# Design review: a minibinder for a bacterial pyrophosphokinase

The target is 2-amino-4-hydroxy-6-hydroxymethyldihydropteridine pyrophosphokinase from Gammaproteobacteria.

Target sequence: MNKVYIGLGSNLKTPAQQLRQAIASIRLIPNMQLIAVSPFYGSSAVGPGQQPDYVNAAALLHTTLDAHSVLDELQAIEQGQGRIRGPEQWVPRTLDLDILLFNNDVISTQRLQVPHPRARERNFVLQPLLDLNAALLLPDGTSVAALLAATSKQGLWPLPDDTTEA

Starting binder: SSSSYFLRSFDDDDDDDDYDALILKAKKILKKVVKDNNFPRKKKYALIFKLGSLSPGDALDYVKRYAARARRRRRAA

Every structure and every effect on binding described here comes from computation, not experiment.

## Binder helix 3 and the target's helices

Trial 1 is p.Ile48Val/p.Leu51Tyr. Binder Ile48 rests against target Ser25 and Ile29, while Leu51 grazes target Leu28. Against the starting design, the prediction is far worse, and no reliable bound arrangement emerges. Valine may underfill the contact, or tyrosine may crowd its neighbours.

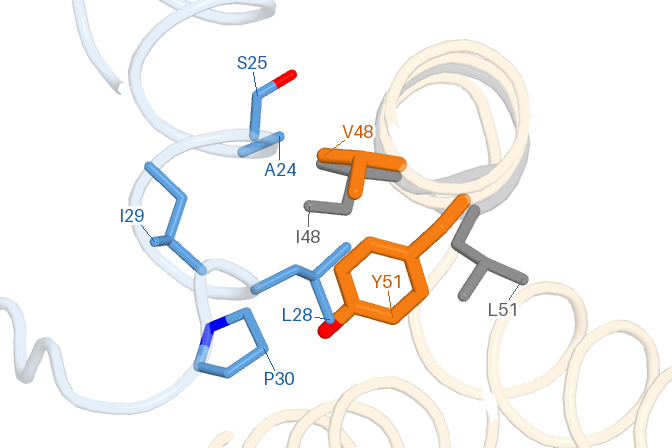
p.Ile48Val/p.Leu51Tyr overlaid on the earlier pose near target Ser25, Leu28 and Ile29, with old side chains gray, new ones orange and target residues blue. These views use one predicted model apiece and draw its polar contacts as dashes; the text counts only contacts that most of the models share.

Trial 2 is p.Tyr5Arg/p.Arg8Gln/p.Tyr45Arg. Binder Tyr5 skims target Asp161, Arg8 has no lasting partner, and Tyr45 lies on target Glu73, Ala76 and Ile77, hydrogen bonding to the glutamate. Carrying these substitutions, the binder is predicted to interact far more weakly, and its placement becomes uncertain. Despite the nearby acid, arginine may suit this partly nonpolar site poorly.

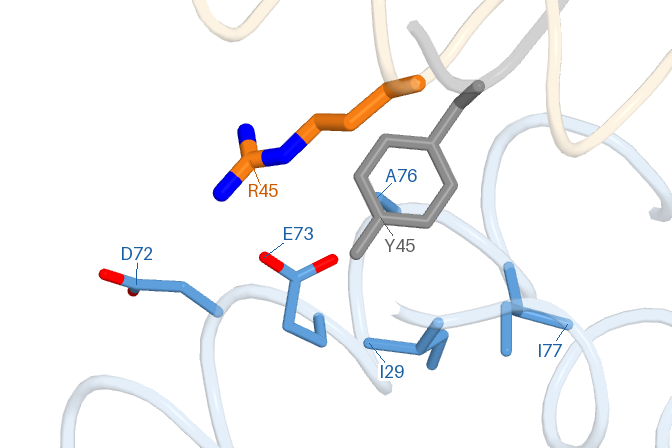
p.Tyr45Arg beside target Glu73, Ala76 and Ile77.

Trial 3, p.Tyr45His/p.Ser53Ala, changes the same tyrosine along with a serine that brushes target Gln21. The predicted verdict is a gain, making this the running best. His45 keeps the tyrosine's contacts, including the hydrogen bond, and adds target Ile29, while Ala53 makes no lasting contact. The binder shifts, bringing Ile48 against target Leu28. A smaller polar ring plausibly seats better, though its effect is not isolated.

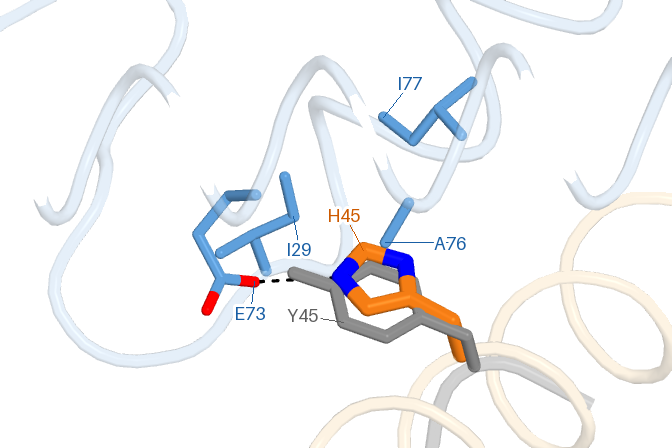
p.Tyr45His among target Ile29, Glu73, Ala76 and Ile77.

Trial 4 is p.Ile23Val/p.Lys31Arg/p.Phe49Met. Binder Ile23 lightly touches target Arg27 and Leu28, Lys31 lies on target Pro30 and hydrogen bonds to Asn31, and Phe49 now meets target Ile84. Under this variant, binding is predicted to be disfavoured. The pose moves, Val23 stays marginal, and Met49 meets target Gly80 instead. Arg31 keeps the proline contact but loses the hydrogen bond, which may account for part of the cost.

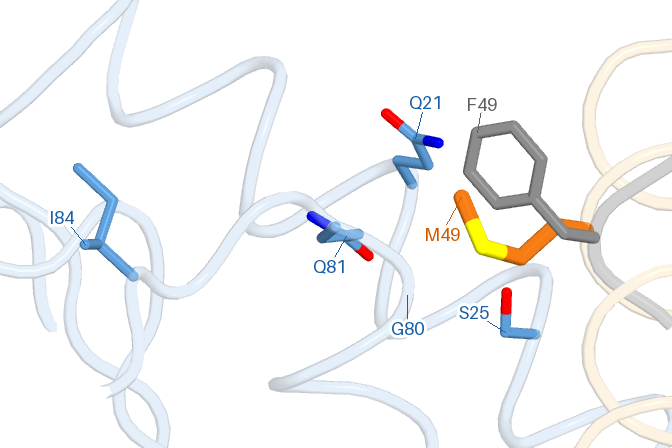
p.Phe49Met near target Gly80, Gln81 and Ile84.

## The target's loop and acidic patch

Trial 5 is p.Lys27Glu/p.Phe49Ala. Binder Lys27 hydrogen bonds to the backbone of target Arg27 and Met32 and leans on Arg27 and Leu28, while Phe49 covers target Ile84. Relative to the running best, the prediction is far worse, with no dependable docking. Glutamate cannot donate hydrogen bonds to backbone carbonyls, and alanine removes a large nonpolar surface, so either could be responsible.

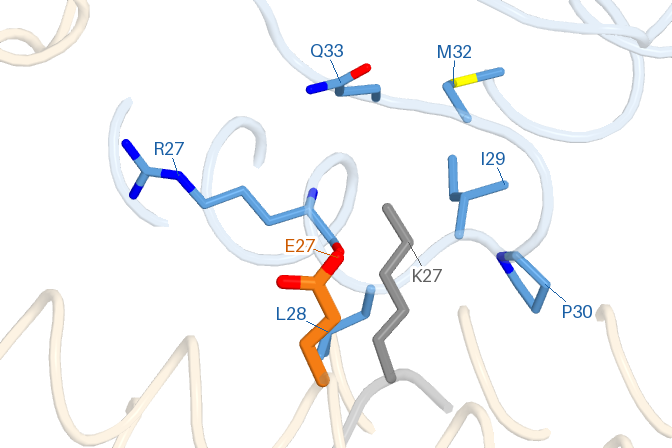
p.Lys27Glu beside the target stretch from Arg27 to Gln33.

Trial 6 is p.Arg41Asn/p.Leu51Ile. Binder Arg41 forms salt bridges with target Asp72 and Glu73 and touches Ala76, while Leu51 only grazes target Leu28. With this pair, the modelled interaction is weaker than that of the running best. The binder shifts and Ile51 settles against target Leu28, but short, neutral Asn41 hardly reaches the acids. The lost charge pairing probably outweighs the added packing.

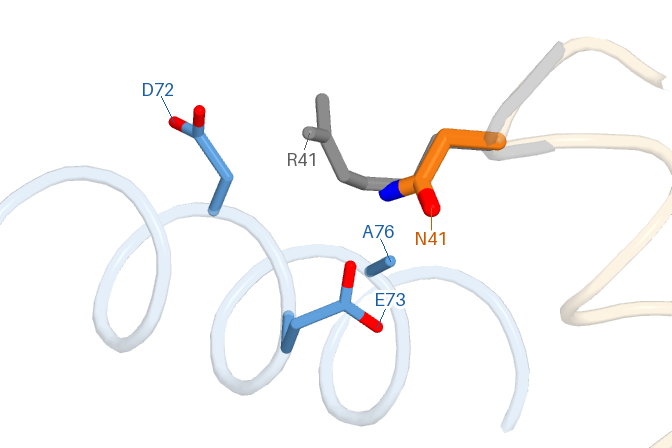
p.Arg41Asn facing target Asp72, Glu73 and Ala76.

Trial 7, p.His45Tyr/p.Ile48Ala, replaces the histidine bonded to target Glu73 and the isoleucine seated on target Ser25, Leu28 and Ile29. The computed verdict is a large loss, and the complex has no trustworthy pose. The starting design accommodates Tyr45, so suspicion falls mainly on the cavity alanine would leave.

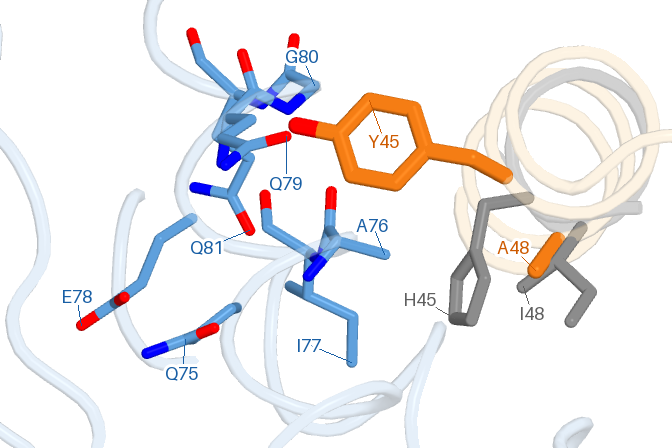
p.His45Tyr/p.Ile48Ala overlaid on the earlier pose, with target Gln75 through Gln81.

Trial 8 is p.Lys44Met/p.Ile48His. Binder Lys44 lies against target Pro30 and forms a salt bridge with Glu73, while Ile48 fills the neighbouring nonpolar patch. Binding is predicted to be strongly disfavoured, and no convincing complex forms. Methionine gives up the charge and histidine puts a polar ring against aliphatic side chains, both plausible penalties.

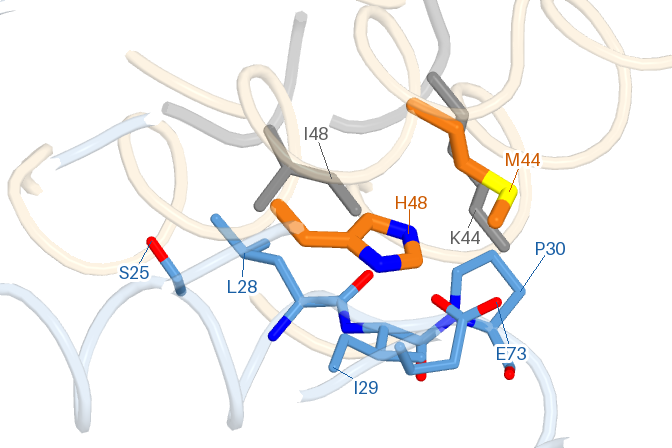
p.Lys44Met/p.Ile48His overlaid on the earlier pose near target Leu28, Ile29, Pro30 and Glu73.

## Around target Ala24, Arg27 and Leu28

Trial 9 is p.Leu7Asn/p.Leu24Arg/p.Gly52Ala. Neither binder leucine contacts the target persistently, and Gly52 just reaches target Ala24 and Leu28. The variant is predicted to be better and becomes the running best. Asn7 and Arg24 make no lasting contacts, while Ala52 nestles against target Ala24 and Ser25. Its methyl group likely fills a small gap and steadies the helix, although the other substitutions could help indirectly.

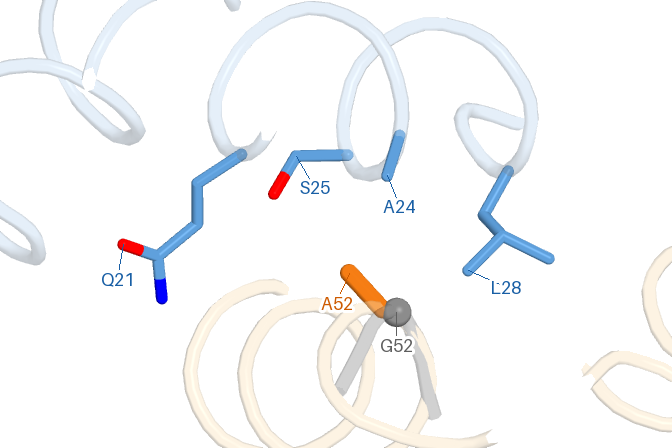
p.Gly52Ala beside target Gln21, Ala24, Ser25 and Leu28.

Trial 10 is p.Tyr19Phe/p.Lys27Gln. Binder Tyr19 rests on target Arg27, and Lys27 bonds to the backbone of target Arg27 and Met32 while touching Leu28. With both substitutions, the predicted interaction roughly matches that of the running best, which is retained. Phe19 keeps the arginine contact, and Gln27 preserves the backbone bonds and adds another to target Ile29. Hydrogen bond donation therefore seems more important here than positive charge.

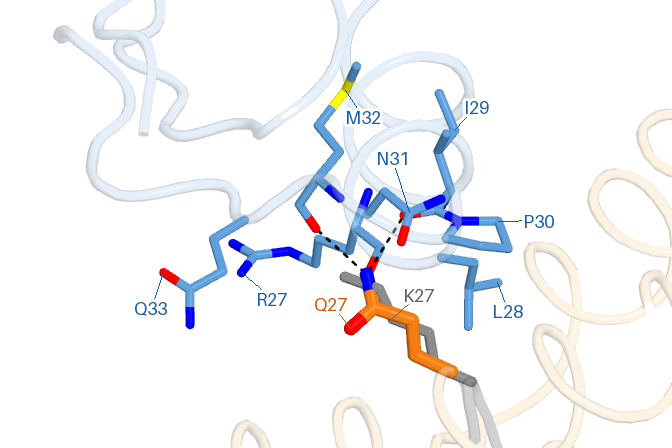
p.Lys27Gln beside target Arg27, Ile29 and Met32.

Trial 11 is p.Tyr19Gln/p.Asp20Tyr/p.Lys31Trp. Binder Tyr19 lies on target Arg27, Asp20 skims it, and Lys31 engages target Pro30 and Asn31. The modelled verdict is a loss. Gln19 lets go, Tyr20 remains peripheral, and Trp31 covers both loop residues without the hydrogen bond. The binder also shifts, parting Ile23 from target Leu28, Leu30 from target Pro30 and Arg41 from target Ala76. The new rings apparently cannot replace these contacts.

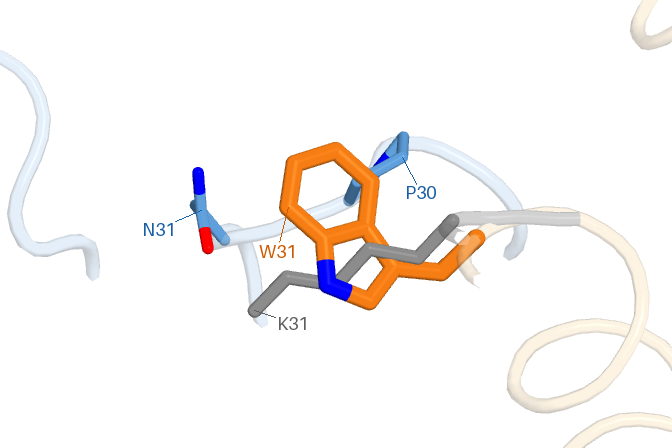
p.Lys31Trp against target Pro30 and Asn31.

Trial 12 is p.Ile23Met/p.Arg41Lys. Binder Ile23 sits against target Arg27 and Leu28, and Arg41 spans target Asp72, Glu73 and Ala76. Under this variant, the interaction is expected to be disfavoured. Met23 keeps only target Leu28, and Lys41 pairs only with target Asp72. Binder Lys27 and Phe49 gain contacts, but Tyr19 and His45 lose some. Arginine's broad guanidinium group may bridge the acids in a way lysine cannot.

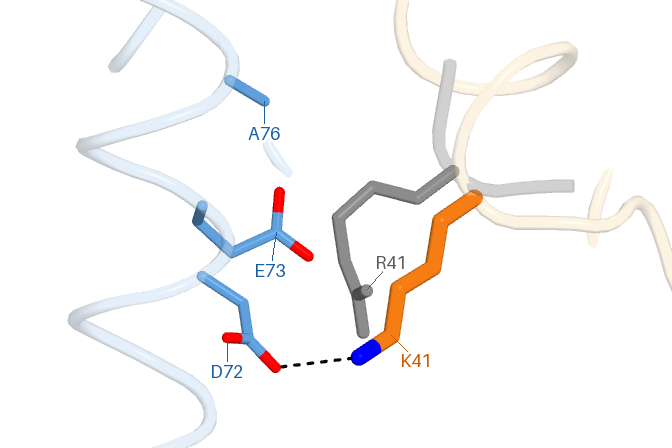
p.Arg41Lys facing target Asp72, Glu73 and Ala76.

Trial 13 is p.Leu30Tyr/p.Lys44Ile/p.Ile48Met. Binder Leu30 touches target Leu28 and Pro30, Lys44 pairs with target Glu73, and Ile48 sits on target Ser25, Leu28 and Ile29. Compared with the running best, the prediction is far worse, leaving the binding geometry unresolved. Removing a salt bridge while reshaping the nonpolar centre offers several possible causes.

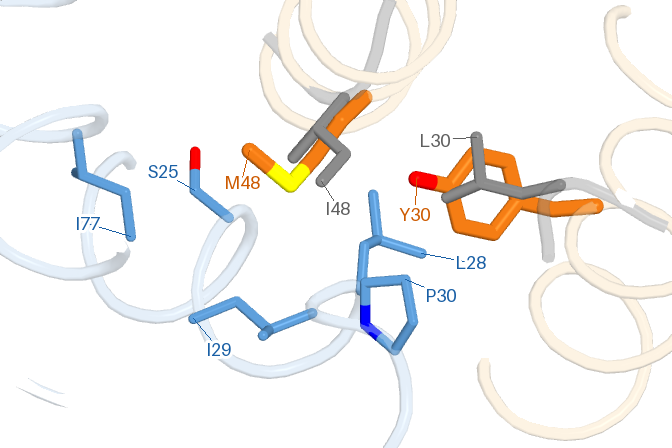
p.Ile48Met and p.Leu30Tyr around target Leu28, Ile29 and Pro30.

Trial 14 is p.Ile23Lys/p.Lys31Leu/p.Ala52Met. Binder Ile23 contacts target Arg27 and Leu28, Lys31 bonds to target Asn31, and Ala52 fits against target Ala24 and Ser25. So substituted, the binder is predicted to interact far more weakly and finds no credible placement. Methionine may overfill the alanine's space, Lys23 may repel target Arg27, and Leu31 has no side-chain donor.

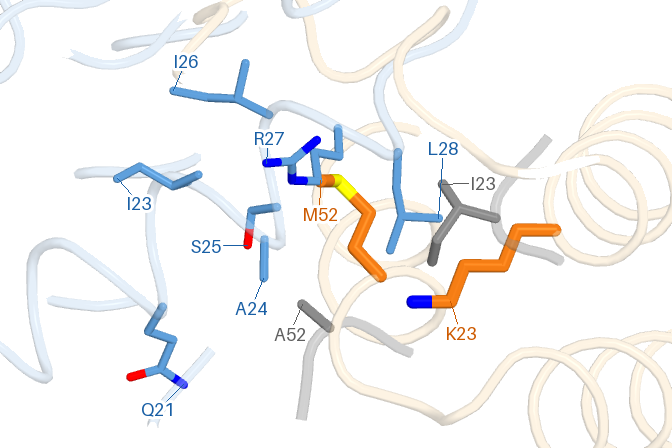
p.Ala52Met and p.Ile23Lys overlaid on the earlier pose near target Ala24, Ser25, Arg27 and Leu28.

Trial 15, p.Leu30Met/p.Ala52Gly, alters the leucine on target Leu28 and Pro30 and the alanine on target Ala24 and Ser25. The predicted verdict is a large loss. Met30 retains only the proline, and Gly52 makes just glancing contacts. This supports a useful role for the alanine's methyl group, though methionine may share the blame.

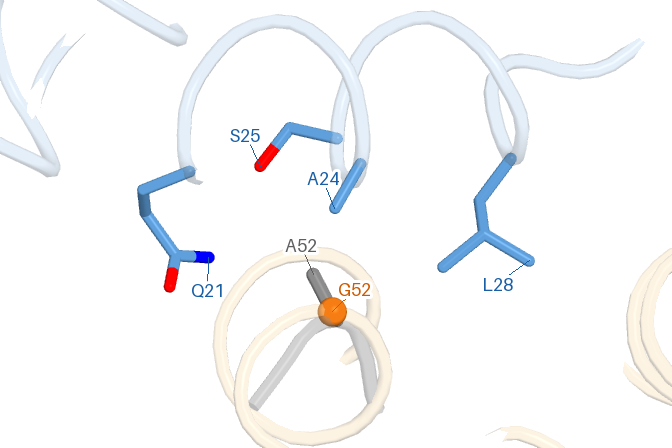
p.Ala52Gly beside target Ala24, Ser25 and Leu28.

## The loop backbone and target Glu73

Trial 16 is p.Asp20Glu/p.Lys27Met/p.Leu30Met. Binder Asp20 brushes target Arg27, Lys27 bonds to the target backbone, and Leu30 meets target Leu28 and Pro30. Binding is predicted to be strongly disfavoured. Glu20 gains a salt bridge to target Arg27 and Met30 keeps the leucine's partners, but Met27 loses the backbone bonds. Binder Lys31 also releases target Asn31, and Arg41 and His45 lose some packing. An exposed salt bridge seems a poor exchange for the loop's hydrogen bonds.

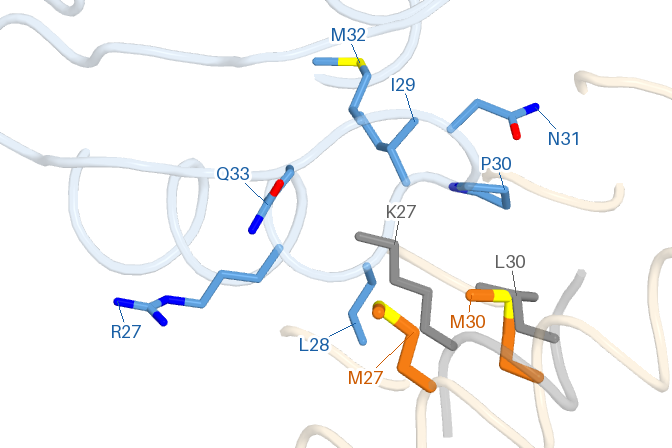
p.Lys27Met and p.Leu30Met along target Arg27 through Gln33.

Trial 17 is p.Tyr19Phe/p.Lys27Val/p.Lys31Val. Binder Tyr19 covers target Arg27, while the lysines hydrogen bond to the target backbone and Asn31. Against the running best, the computed result is far worse. Phe19 holds its contact, and the valines touch target Leu28 and Pro30 without hydrogen bonding. Binder Leu30 and His45 also lose some packing. Phe19 is tolerated alongside Gln27, so the missing donors are the likelier cause.

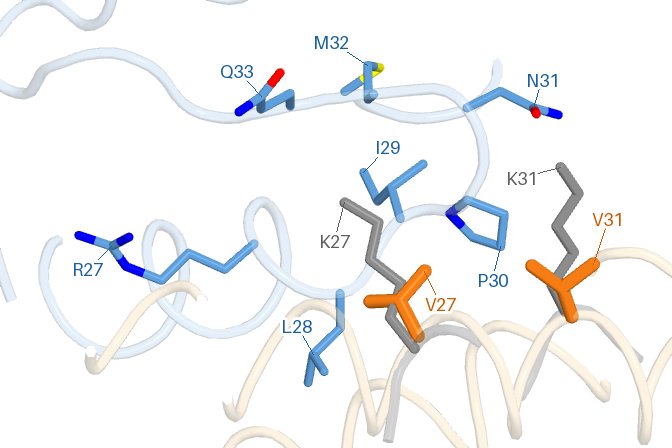
p.Lys27Val and p.Lys31Val near target Leu28, Pro30, Asn31 and Met32.

Trial 18 is p.Tyr19Trp/p.His45Gln. Binder Tyr19 rests on target Arg27, and His45 contacts target Ile29, Glu73, Ala76 and Ile77. Carrying this pair, the binder is expected to interact more weakly than the running best. Trp19 has no lasting partner, and Gln45 keeps only target Ala76, losing the bond to Glu73. Flexible glutamine probably cannot reproduce the ring's fit, and tryptophan may be too bulky for its site.

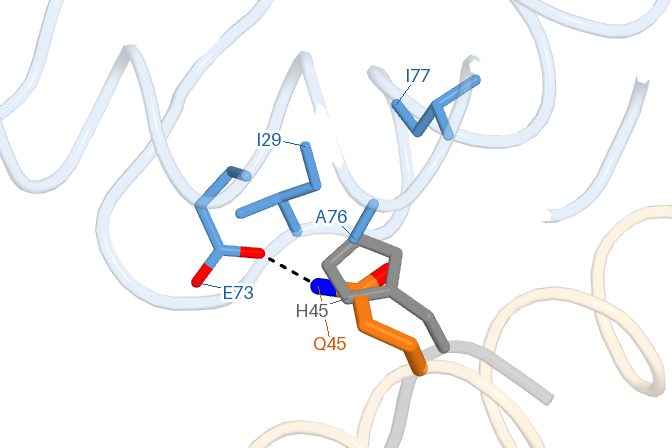
p.His45Gln among target Ile29, Glu73, Ala76 and Ile77.

## The whole interface

The best design overall comes from trial 9 and carries p.Leu7Asn/p.Leu24Arg/p.Tyr45His/p.Gly52Ala/p.Ser53Ala. It is predicted to bind far better than the starting design, with a confidently modelled interface.

Final binder: SSSSYFNRSFDDDDDDDDYDALIRKAKKILKKVVKDNNFPRKKKHALIFKLAALSPGDALDYVKRYAARARRRRRAA

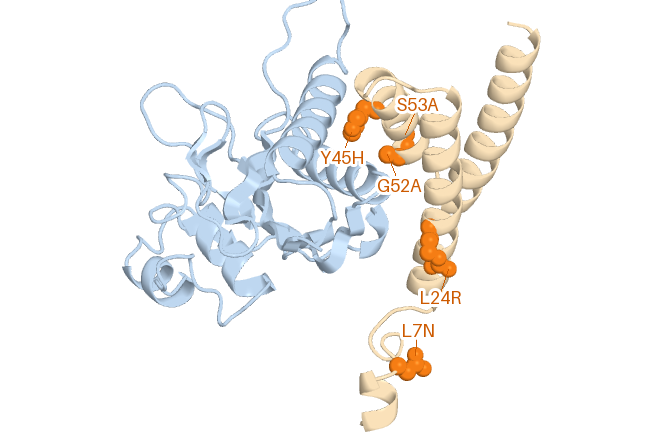
The final complex, with the target pale blue, the binder pale orange and side chains that differ from the start as orange spheres.

The predictions favour a closely fitted nonpolar centre, with binder Ile23, Leu30 and Ile48 around target Leu28, Ile29 and Pro30, and a small alanine at binder position 52 against target Ala24 and Ser25. Every variant altering Ile48 fares far worse, although each also changes something else.

Around that centre, they favour a long hydrogen bond donor, lysine or glutamine, at binder position 27 for the target backbone, and Lys31 for target Asn31. The target's acidic Asp72 and Glu73 are best met by binder Arg41 and Lys44, with a compact polar ring, histidine, at 45. Tyrosine or phenylalanine at binder position 19 suits target Arg27.

With the caution that these substitutions were all tested in combination, the predictions argue against nonpolar or acidic residues at binder position 27, shortening Arg41, removing the charge at 44, reshaping Ile48, or putting glycine or a bulky side chain at 52.